Target, a cupin domain-containing protein from Pseudomonadota: MPFFNLDDMPPAFVTPAHSTAHGCLVSGSGIEVGVFSYKAGQGAREHFHPQEQILVVLEGVARFTLNGETHEMGPRRAVVVPPMLPHRLEAVTDVTVVSSKTMIDGVGHRIG
Starting nanobody (VHH), like the target numbered sequentially along its chain: EVQLVESGGGLVQAGGSLRLSCVASGITFETRQLAWYRQPPGNERDWVATIFRTRIRYADSVKGRFTVSRDNAKNTLYLQMNSLEPEDTATYYCWDQDNGIWGQGTLVTVSS

A model of the two together, with the target as the first chain:
């Protein structure tokens, strides 16, 4: 079924080797979208992946570093992460984001 | 146990070339998400390049001058550095992202 209710999906840690992102994923053939939360003081350590990623902050404030530049991102701010470019996220407050990634060899967000 | 050992550093004149090696034990490099970083004297560590399978990305400061390659039979990652500048002076490290393992580094000094 192509229709989803995220409230019916059990949340999980998405990339526990790299982050504290916790939430749900909807996976298509070419794109995967997740809605994740991070608790204040947590986030994603510096990492890279072959999937292009677009991340939009829905609630809270994150400090996002990409290519050596750090920006505070509040609600309705977005970042494009090109393939293979190192990045990190620090949750300044509790943060909720929407994250989209390309699917490569059946893998989107779950890179480990 | 994963271990990474860098070699090939040394003193070189500006405009010169060096080839660095990173030899791995305990992993097969072919499927690993690997990177080169460097730490200039008295400064924080900077990203140089990332590699995953056939995908490679370079920092803007080295693009066109540095080339990453991999020899899977020797389990070795290479960094060919051409047209070296004094600003390239740093200790160079290889990194295995999945294990969070750094090598001990190899010092490159570029004299003017």
């Amino acid at each position: 079924m192509p229709f989803f209710n995220l409230d019916d999906m059990p949340p999980a840690f998405v990339t526990p080797a790299h982050s504290t992102a916790h939430g749900c994923l909807v996976s298509g053939s070419g794109i995967e979208v997740g809605v994740f939360s991070y608790k204040a003081g947590q986030g994603a350590r510096e990492h890279f992946h072959p999937q292009e990623q677009i991340l939009v902050v829905l609630e809270g404030v994150a400090r996002f570093t990409l290519n050596g530049e750090t920006h505070e991102m509040g609600p309705r701010r977005a970042v494009v992460v090109p393939p293979m470019l190192p990045h990190r996220l620090e949750a300044v407050t509790d943060v909720t984001v929407v994250s989209s990634k390309t699917m490569i060899d059946g893998v989107g967000h779950r890179i480990g | 146990e994963v271990q990474l050992v860098e070699s090939g550093g040394g003193l070189v004149q500006a405009g010169g070339s060096l080839r660095l090696s990173c030899v791995a034990s305990g992993i097969t490099f072919e499927t690993r998400q690997l990177a080169w970083y460097r730490q200039p004297p008295g400064n924080e560590r900077d990203w140089v390049a990332t590699i995953f399978r056939t995908r490679i990305r370079y920092a803007d400061s080295v693009k066109g001058r540095f080339t990453v390659s991999r020899d899977n039979a020797k389990n070795t990652l290479y960094l060919q550095m051409n047209s070296l500048e004094p600003e390239d002076t740093a200790t160079y490290y290889c990194w295995d992202q999945d294990n969070g393992i750094w090598g001990q580094g190899t010092l490159v000094t570029v004299s003017s």

The structures here are computed, and "better" or "worse" reflects predicted interface scores, not measured affinities.

## Trial 1: R57->S

Problem. The baseline is the starting nanobody. Residue 57 lies in CDR2. What does the candidate R57->S, which trades a long charged side chain for a short polar one, do to predicted binding?

Solution. The predicted effect is neutral, and the baseline stays as it is. R57 hydrogen-bonds through its side chain to the backbone of the target's P83 and lies against M84 and L85. S57 keeps the hydrogen bond and the M84 contact and gives up L85. Serine's hydroxyl probably does enough of arginine's polar work here.

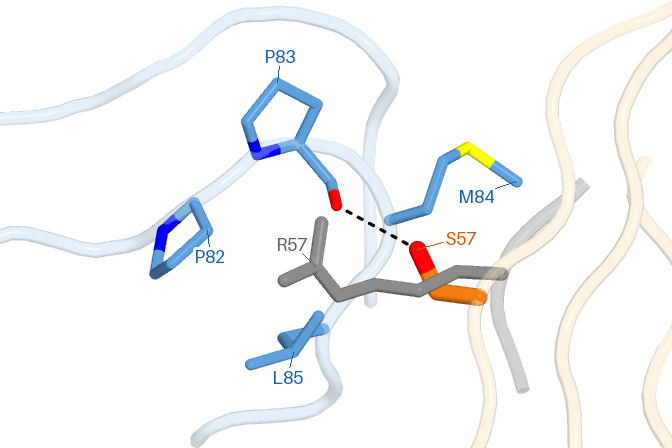
Close-up of R57->S, with the old side chain gray, the new one orange, and target residues P82, P83, M84 and L85 blue. Only one of the repeated predictions is pictured each time, with dashes for its possible hydrogen bonds; the text follows the consensus of the predictions, so the two can differ.

## Trial 2: T50->W

Problem. Position 50, also in CDR2, holds a small threonine. How does the candidate T50->W, with a large aromatic ring there, compare with the baseline?

Solution. It is far inferior by the score, so T50 stays. In the baseline, T50 nestles against the target's F48, M84 and P86, and its side chain hydrogen-bonds to the backbone of M84. With W50 the model finds no binding arrangement it can trust, so there are no new contacts to read. Tryptophan is probably too large for the space threonine fills.

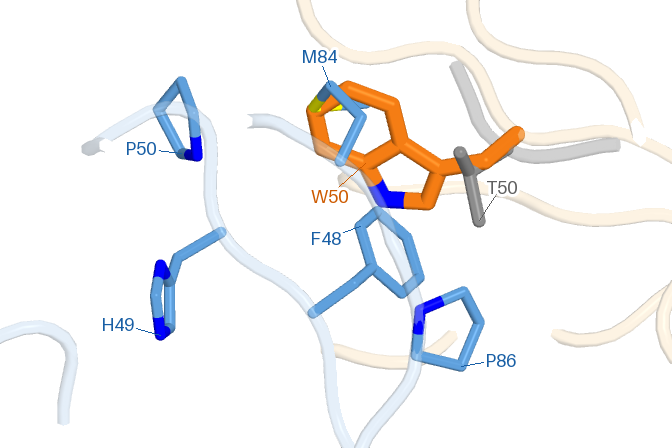
Close-up of T50->W, the variant laid onto the earlier design's pose, with target residues F48, H49, P50, M84 and P86.

## Trial 3: D98->F

Problem. D98 sits in CDR3. What happens when the candidate D98->F replaces its negative charge with an aromatic ring?

Solution. The swap is predicted to impair binding, and the baseline is unchanged. D98 has no steady contact with the target, and F98 only grazes R45. Elsewhere, the binder's W47 gains N67 and the backbone of Q97 gains a hydrogen bond to R45, while T50 loses its packing against M84. This mixed tally does not clearly explain the drop.

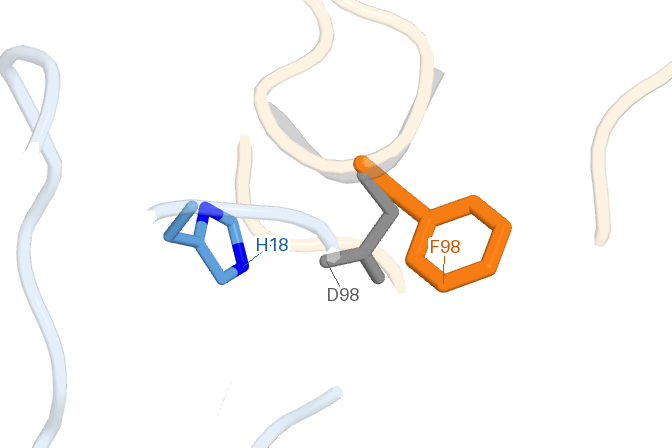
Close-up of D98->F, with target residue H18.

## Trial 4: Q33->F with R55->W

Problem. Two swaps arrive together: Q33->F in CDR1 and R55->W in CDR2. Does this doubly aromatic candidate beat the baseline?

Solution. No: predicted affinity falls sharply, and both original residues stay. In the baseline, Q33 rests on the target's F48, and R55 lies along P50 and M84. The candidate yields no reliable pose, so neither new ring can be assigned a contact. The added bulk may be hard to fit, but the pair cannot say which swap does the harm.

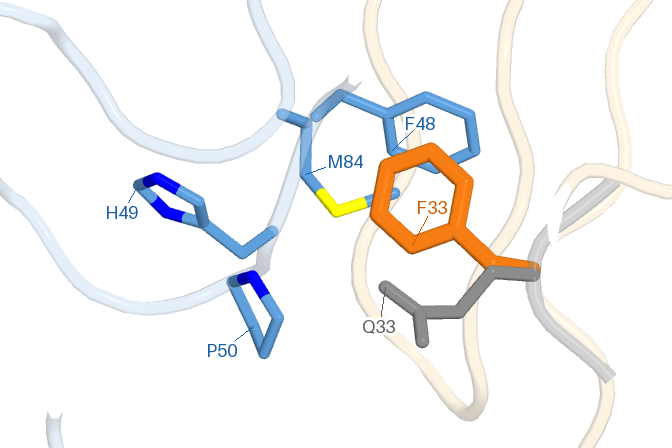
Close-up of Q33->F, the variant laid onto the earlier design's pose, with target residues F48, H49, P50 and M84.

## Trial 5: Q33->P

Problem. Position 33 is tried again, alone. What does the candidate Q33->P, with a compact, nonpolar residue in place of a polar one, do?

Solution. It is predicted to stabilize the complex by a large margin, and P33 joins the baseline. The contacts hardly show why: Q33 and P33 both rest on the target's F48, and T50 even loses its packing against M84. One possible reason is that a nonpolar residue suits the aromatic F48 better than a polar amide does.

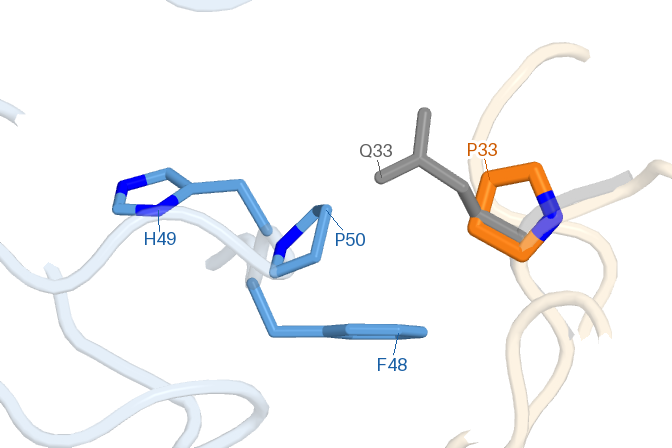
Close-up of Q33->P, with target residues F48, H49 and P50.

## Trial 6: P33->A

Problem. The baseline now carries P33. Does the candidate P33->A, smaller still and without proline's ring, change the prediction?

Solution. Hardly at all: the two are level by the score, and P33 is kept. A33 rests on F48 just as P33 does. Proline's ring therefore seems unnecessary; a small nonpolar residue appears to be enough.

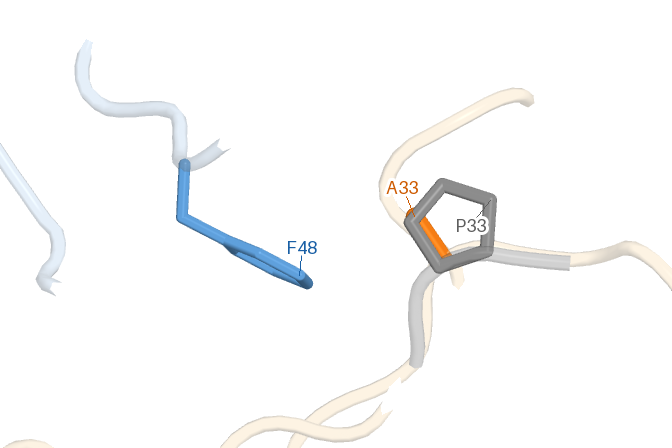
Close-up of P33->A, with target residue F48.

## Trial 7: P33->V

Problem. Valine is also nonpolar, but branched and larger than alanine. How does the candidate P33->V fare in the same CDR1 position?

Solution. It is predicted to destabilize the complex severely, so the baseline keeps P33. The contact between P33 and F48 has no readable counterpart, because the model no longer settles on a dependable pose. Valine's branched shape may fit poorly. Size alone cannot be the rule, since the longer glutamine was accommodated here.

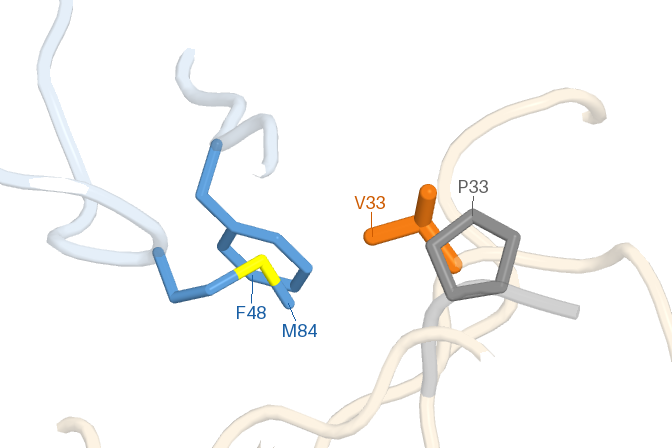
Close-up of P33->V, with target residues F48 and M84.

## Trial 8: L34->G

Problem. Next door in CDR1 is L34. What is the effect of the candidate L34->G, which removes the side chain altogether?

Solution. There is no real change in predicted affinity, and L34 stays. Leucine meets the target only at the edge of F48, and glycine does the same. Around it, T50 regains M84 and W95 gains E46, yet the score does not move. The side chain at 34 probably contributes little to the interface.

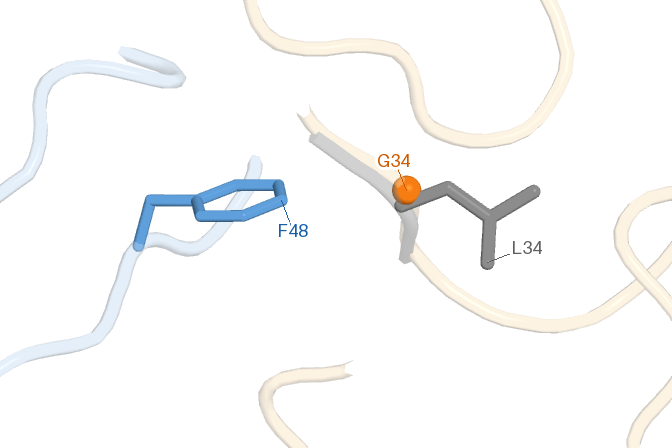
Close-up of L34->G, with target residue F48.

## Trial 9: R55->L with W95->F

Problem. This candidate pairs R55->L in CDR2 with W95->F in CDR3. Is it superior or inferior to the baseline?

Solution. Inferior by the score, and neither swap is carried forward. L55 holds the same target residues as R55, P50 and M84. W95 lies against F48, whereas F95 only skims R45; the binder's A35 picks up F48 instead. The lost W95 contact is a plausible cause, but the swaps were not separated, so L55 may share the blame.

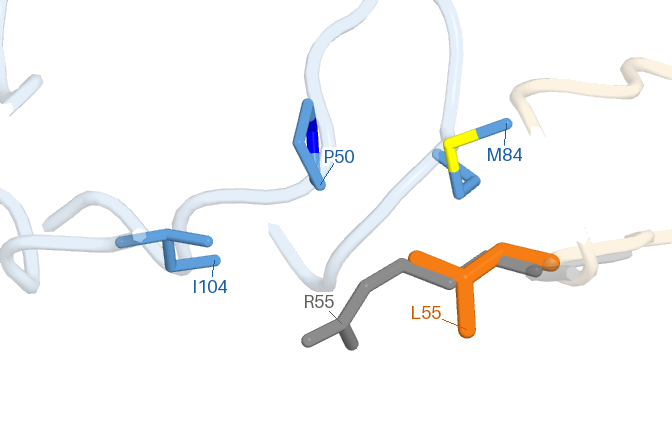
Close-up of R55->L, with target residues P50, M84 and I104.

## Trial 10: I51->L

Problem. I51 in CDR2 is exchanged for its isomer, leucine. Does the candidate I51->L shift the prediction?

Solution. The score stays about where it was, and so does the baseline. Both residues make only marginal contact with the target's F48 and M84, although T50 regains its packing against M84 in the candidate. Two nonpolar side chains of equal size at the edge of the contact would be expected to behave alike.

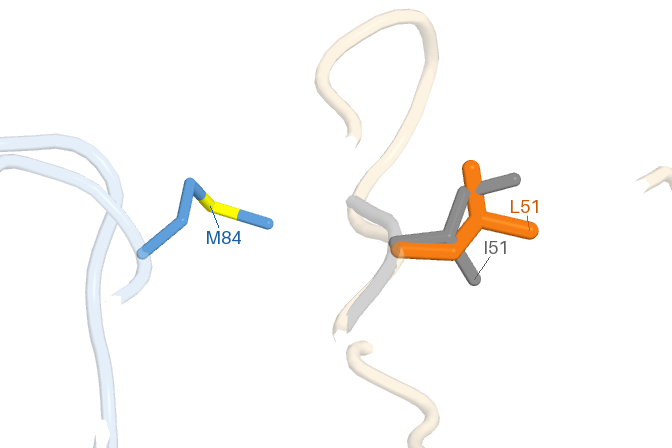
Close-up of I51->L, with target residue M84.

## Trial 11: P33->I

Problem. Position 33 returns once more, with isoleucine, another branched nonpolar residue. What does the candidate P33->I do to predicted binding?

Solution. The predicted effect is strongly negative, and P33 remains. Its contact with F48 cannot be compared with a new one, since the candidate has no trustworthy pose. Isoleucine shares valine's branching and is larger, so a poor fit is again the likely, though unproven, reason.

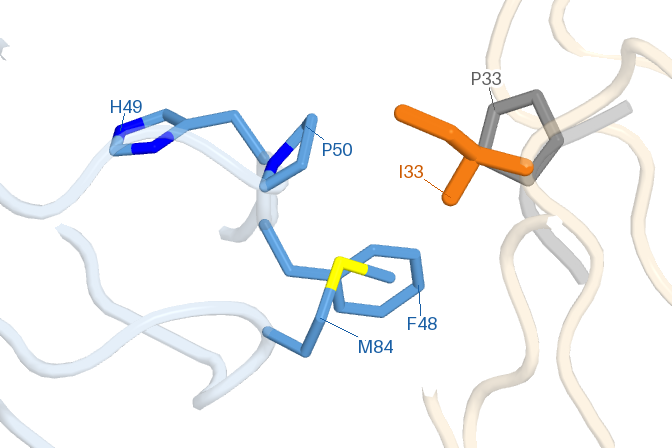
Close-up of P33->I, with target residues F48, H49, P50 and M84.

## Trial 12: R32->N with R55->F

Problem. Two arginines change at once: R32->N in CDR1 and R55->F in CDR2. How does the candidate compare with the baseline?

Solution. It is superior by the score, and both swaps enter the baseline. Neither R32 nor N32 has a steady contact with the target. R55 lies along P50 and M84; F55 keeps both and adds I104, while T50 regains M84. An aromatic ring probably suits this nonpolar patch, but the share owed to N32 is unknown.

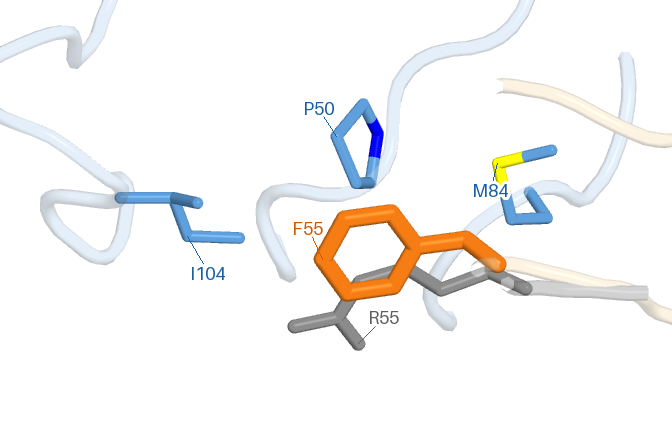
Close-up of R55->F, with target residues P50, M84 and I104.

## Trial 13: R57->F

Problem. Position 57 was last tried as serine. What follows from the candidate R57->F, which puts a nonpolar ring there?

Solution. Predicted affinity falls steeply, and R57 stays. In the baseline it lies against the target's P82, M84 and L85, and its side chain hydrogen-bonds to the backbone of P83. F57 gives no pose worth reading. Phenylalanine's side chain cannot form that hydrogen bond, which serine could keep, so its loss is a reasonable suspect.

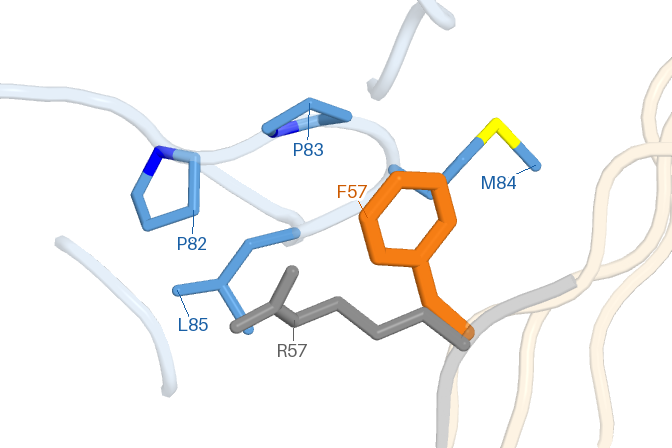
Close-up of R57->F, the variant laid onto the earlier design's pose, with target residues P82, P83, M84 and L85.

## Trial 14: F52->I with R57->K

Problem. Two CDR2 swaps are combined: F52->I and R57->K. Does the candidate hold its ground against the baseline?

Solution. It does not; the pair is predicted to destabilize the complex greatly, and F52 and R57 are retained. I52 keeps P50 and M84 and even adds F48. K57 keeps M84 and L85 but loses P82 and the hydrogen bond to P83's backbone, and T50 loses its M84 packing. The missing hydrogen bond may matter, yet F52->I could be equally responsible.

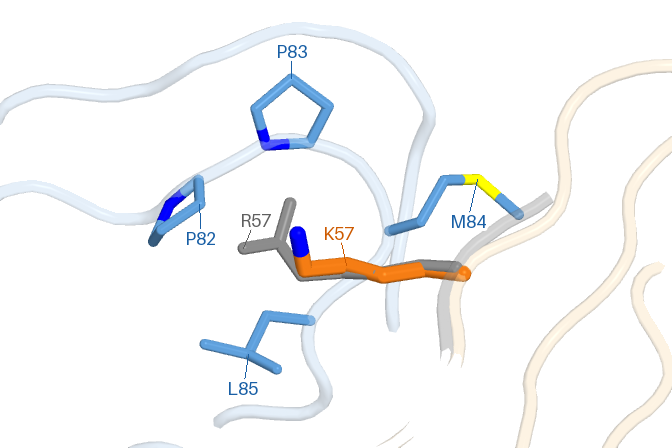
Close-up of R57->K, with target residues P82, P83, M84 and L85.

## Trial 15: F52->K

Problem. F52 is now swapped by itself. What does the candidate F52->K, with a flexible charged chain in place of a ring, do?

Solution. It is predicted to impair binding, and F52 stays in the baseline. Both residues touch the target's P50 and M84, so the contact list alone does not show the difference. A likely reason is that lysine's positive charge is less at home than an aromatic ring beside these nonpolar residues.

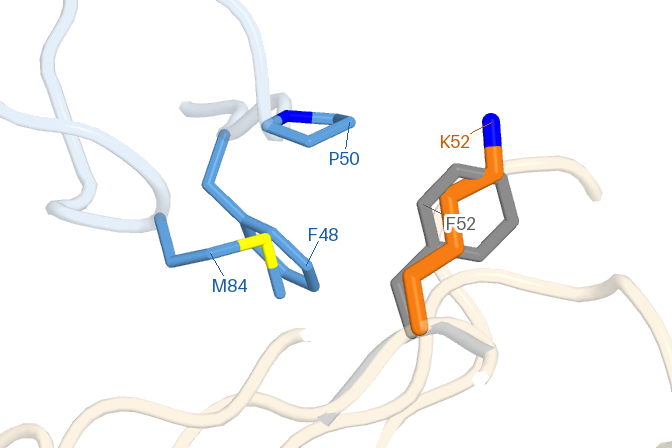
Close-up of F52->K, with target residues F48, P50 and M84.

## Trial 16: G100->Y

Problem. G100 in CDR3 has no side chain. What does the candidate G100->Y add, or cost?

Solution. The predicted effect is positive, and Y100 enters the baseline. G100 has no steady contact with the target. Y100 lies against H18 and R45, and its side chain hydrogen-bonds to H18 and to the backbone of E46. The cost is the hydrogen bond from Q97's backbone to R45. Tyrosine probably helps by bringing both a ring and a hydroxyl to a spot left empty before.

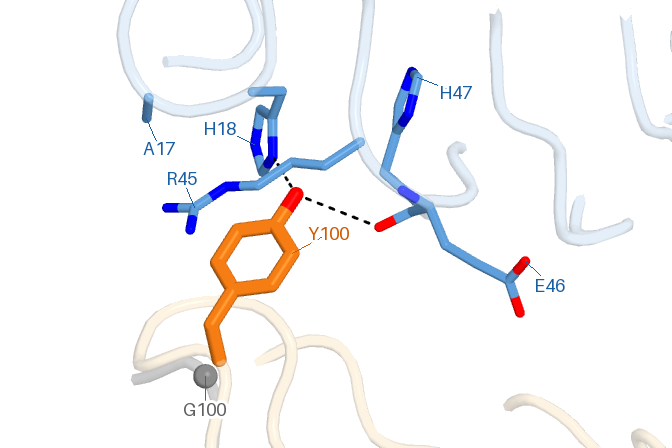
Close-up of G100->Y, with target residues A17, H18, R45, E46 and H47.

## The overall best

The last baseline is the overall best, predicted to be far superior to the starting nanobody. It carries R32->N, Q33->P, R55->F and G100->Y: EVQLVESGGGLVQAGGSLRLSCVASGITFETNPLAWYRQPPGNERDWVATIFRTFIRYADSVKGRFTVSRDNAKNTLYLQMNSLEPEDTATYYCWDQDNYIWGQGTLVTVSS

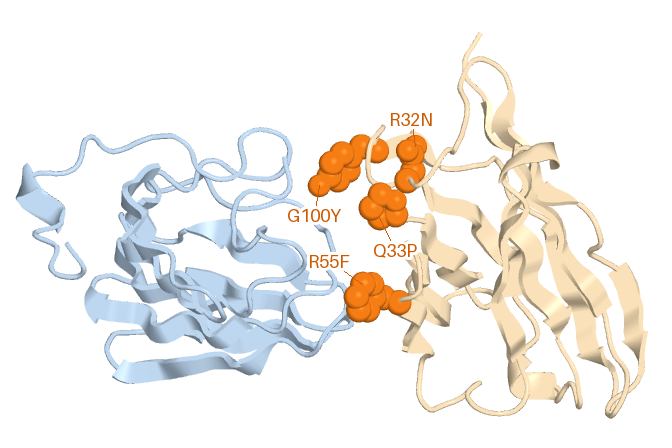
The whole final complex, with the target pale blue, the binder pale orange, and the side chains that differ from the start as orange spheres.

## What this target wants from a binder

The predictions favor a binder that covers the target's nonpolar patch (F48, P50, M84, L85, P86) and satisfies the polar groups around it.

At 33, against F48, they favor compact proline or alanine; valine and isoleucine fail badly, as does phenylalanine when paired with R55->W. At 50, threonine's small size and hydrogen bond to M84's backbone look worth keeping, and tryptophan is to be avoided. At 52, phenylalanine beats lysine; isoleucine was tried only alongside R57->K.

At 55, phenylalanine reaches P50, M84 and I104, though its gain came together with R32->N. At 57, a side chain that hydrogen-bonds to P83's backbone seems to matter: arginine and serine scored alike in the starting design, while phenylalanine failed. At 100, tyrosine gains H18, R45 and E46. D98 is better left alone than made phenylalanine, for reasons the contacts leave unclear.

W95 rests on F48 and was changed only in a losing pair, so keeping it is the cautious choice. Y37 (to E46), R53 (a salt bridge with D105), W47 and Q97 also hold the modelled interface, but were never swapped, so their importance is inferred from contacts alone. Positions 34 and 51 tolerated their swaps and offer little leverage.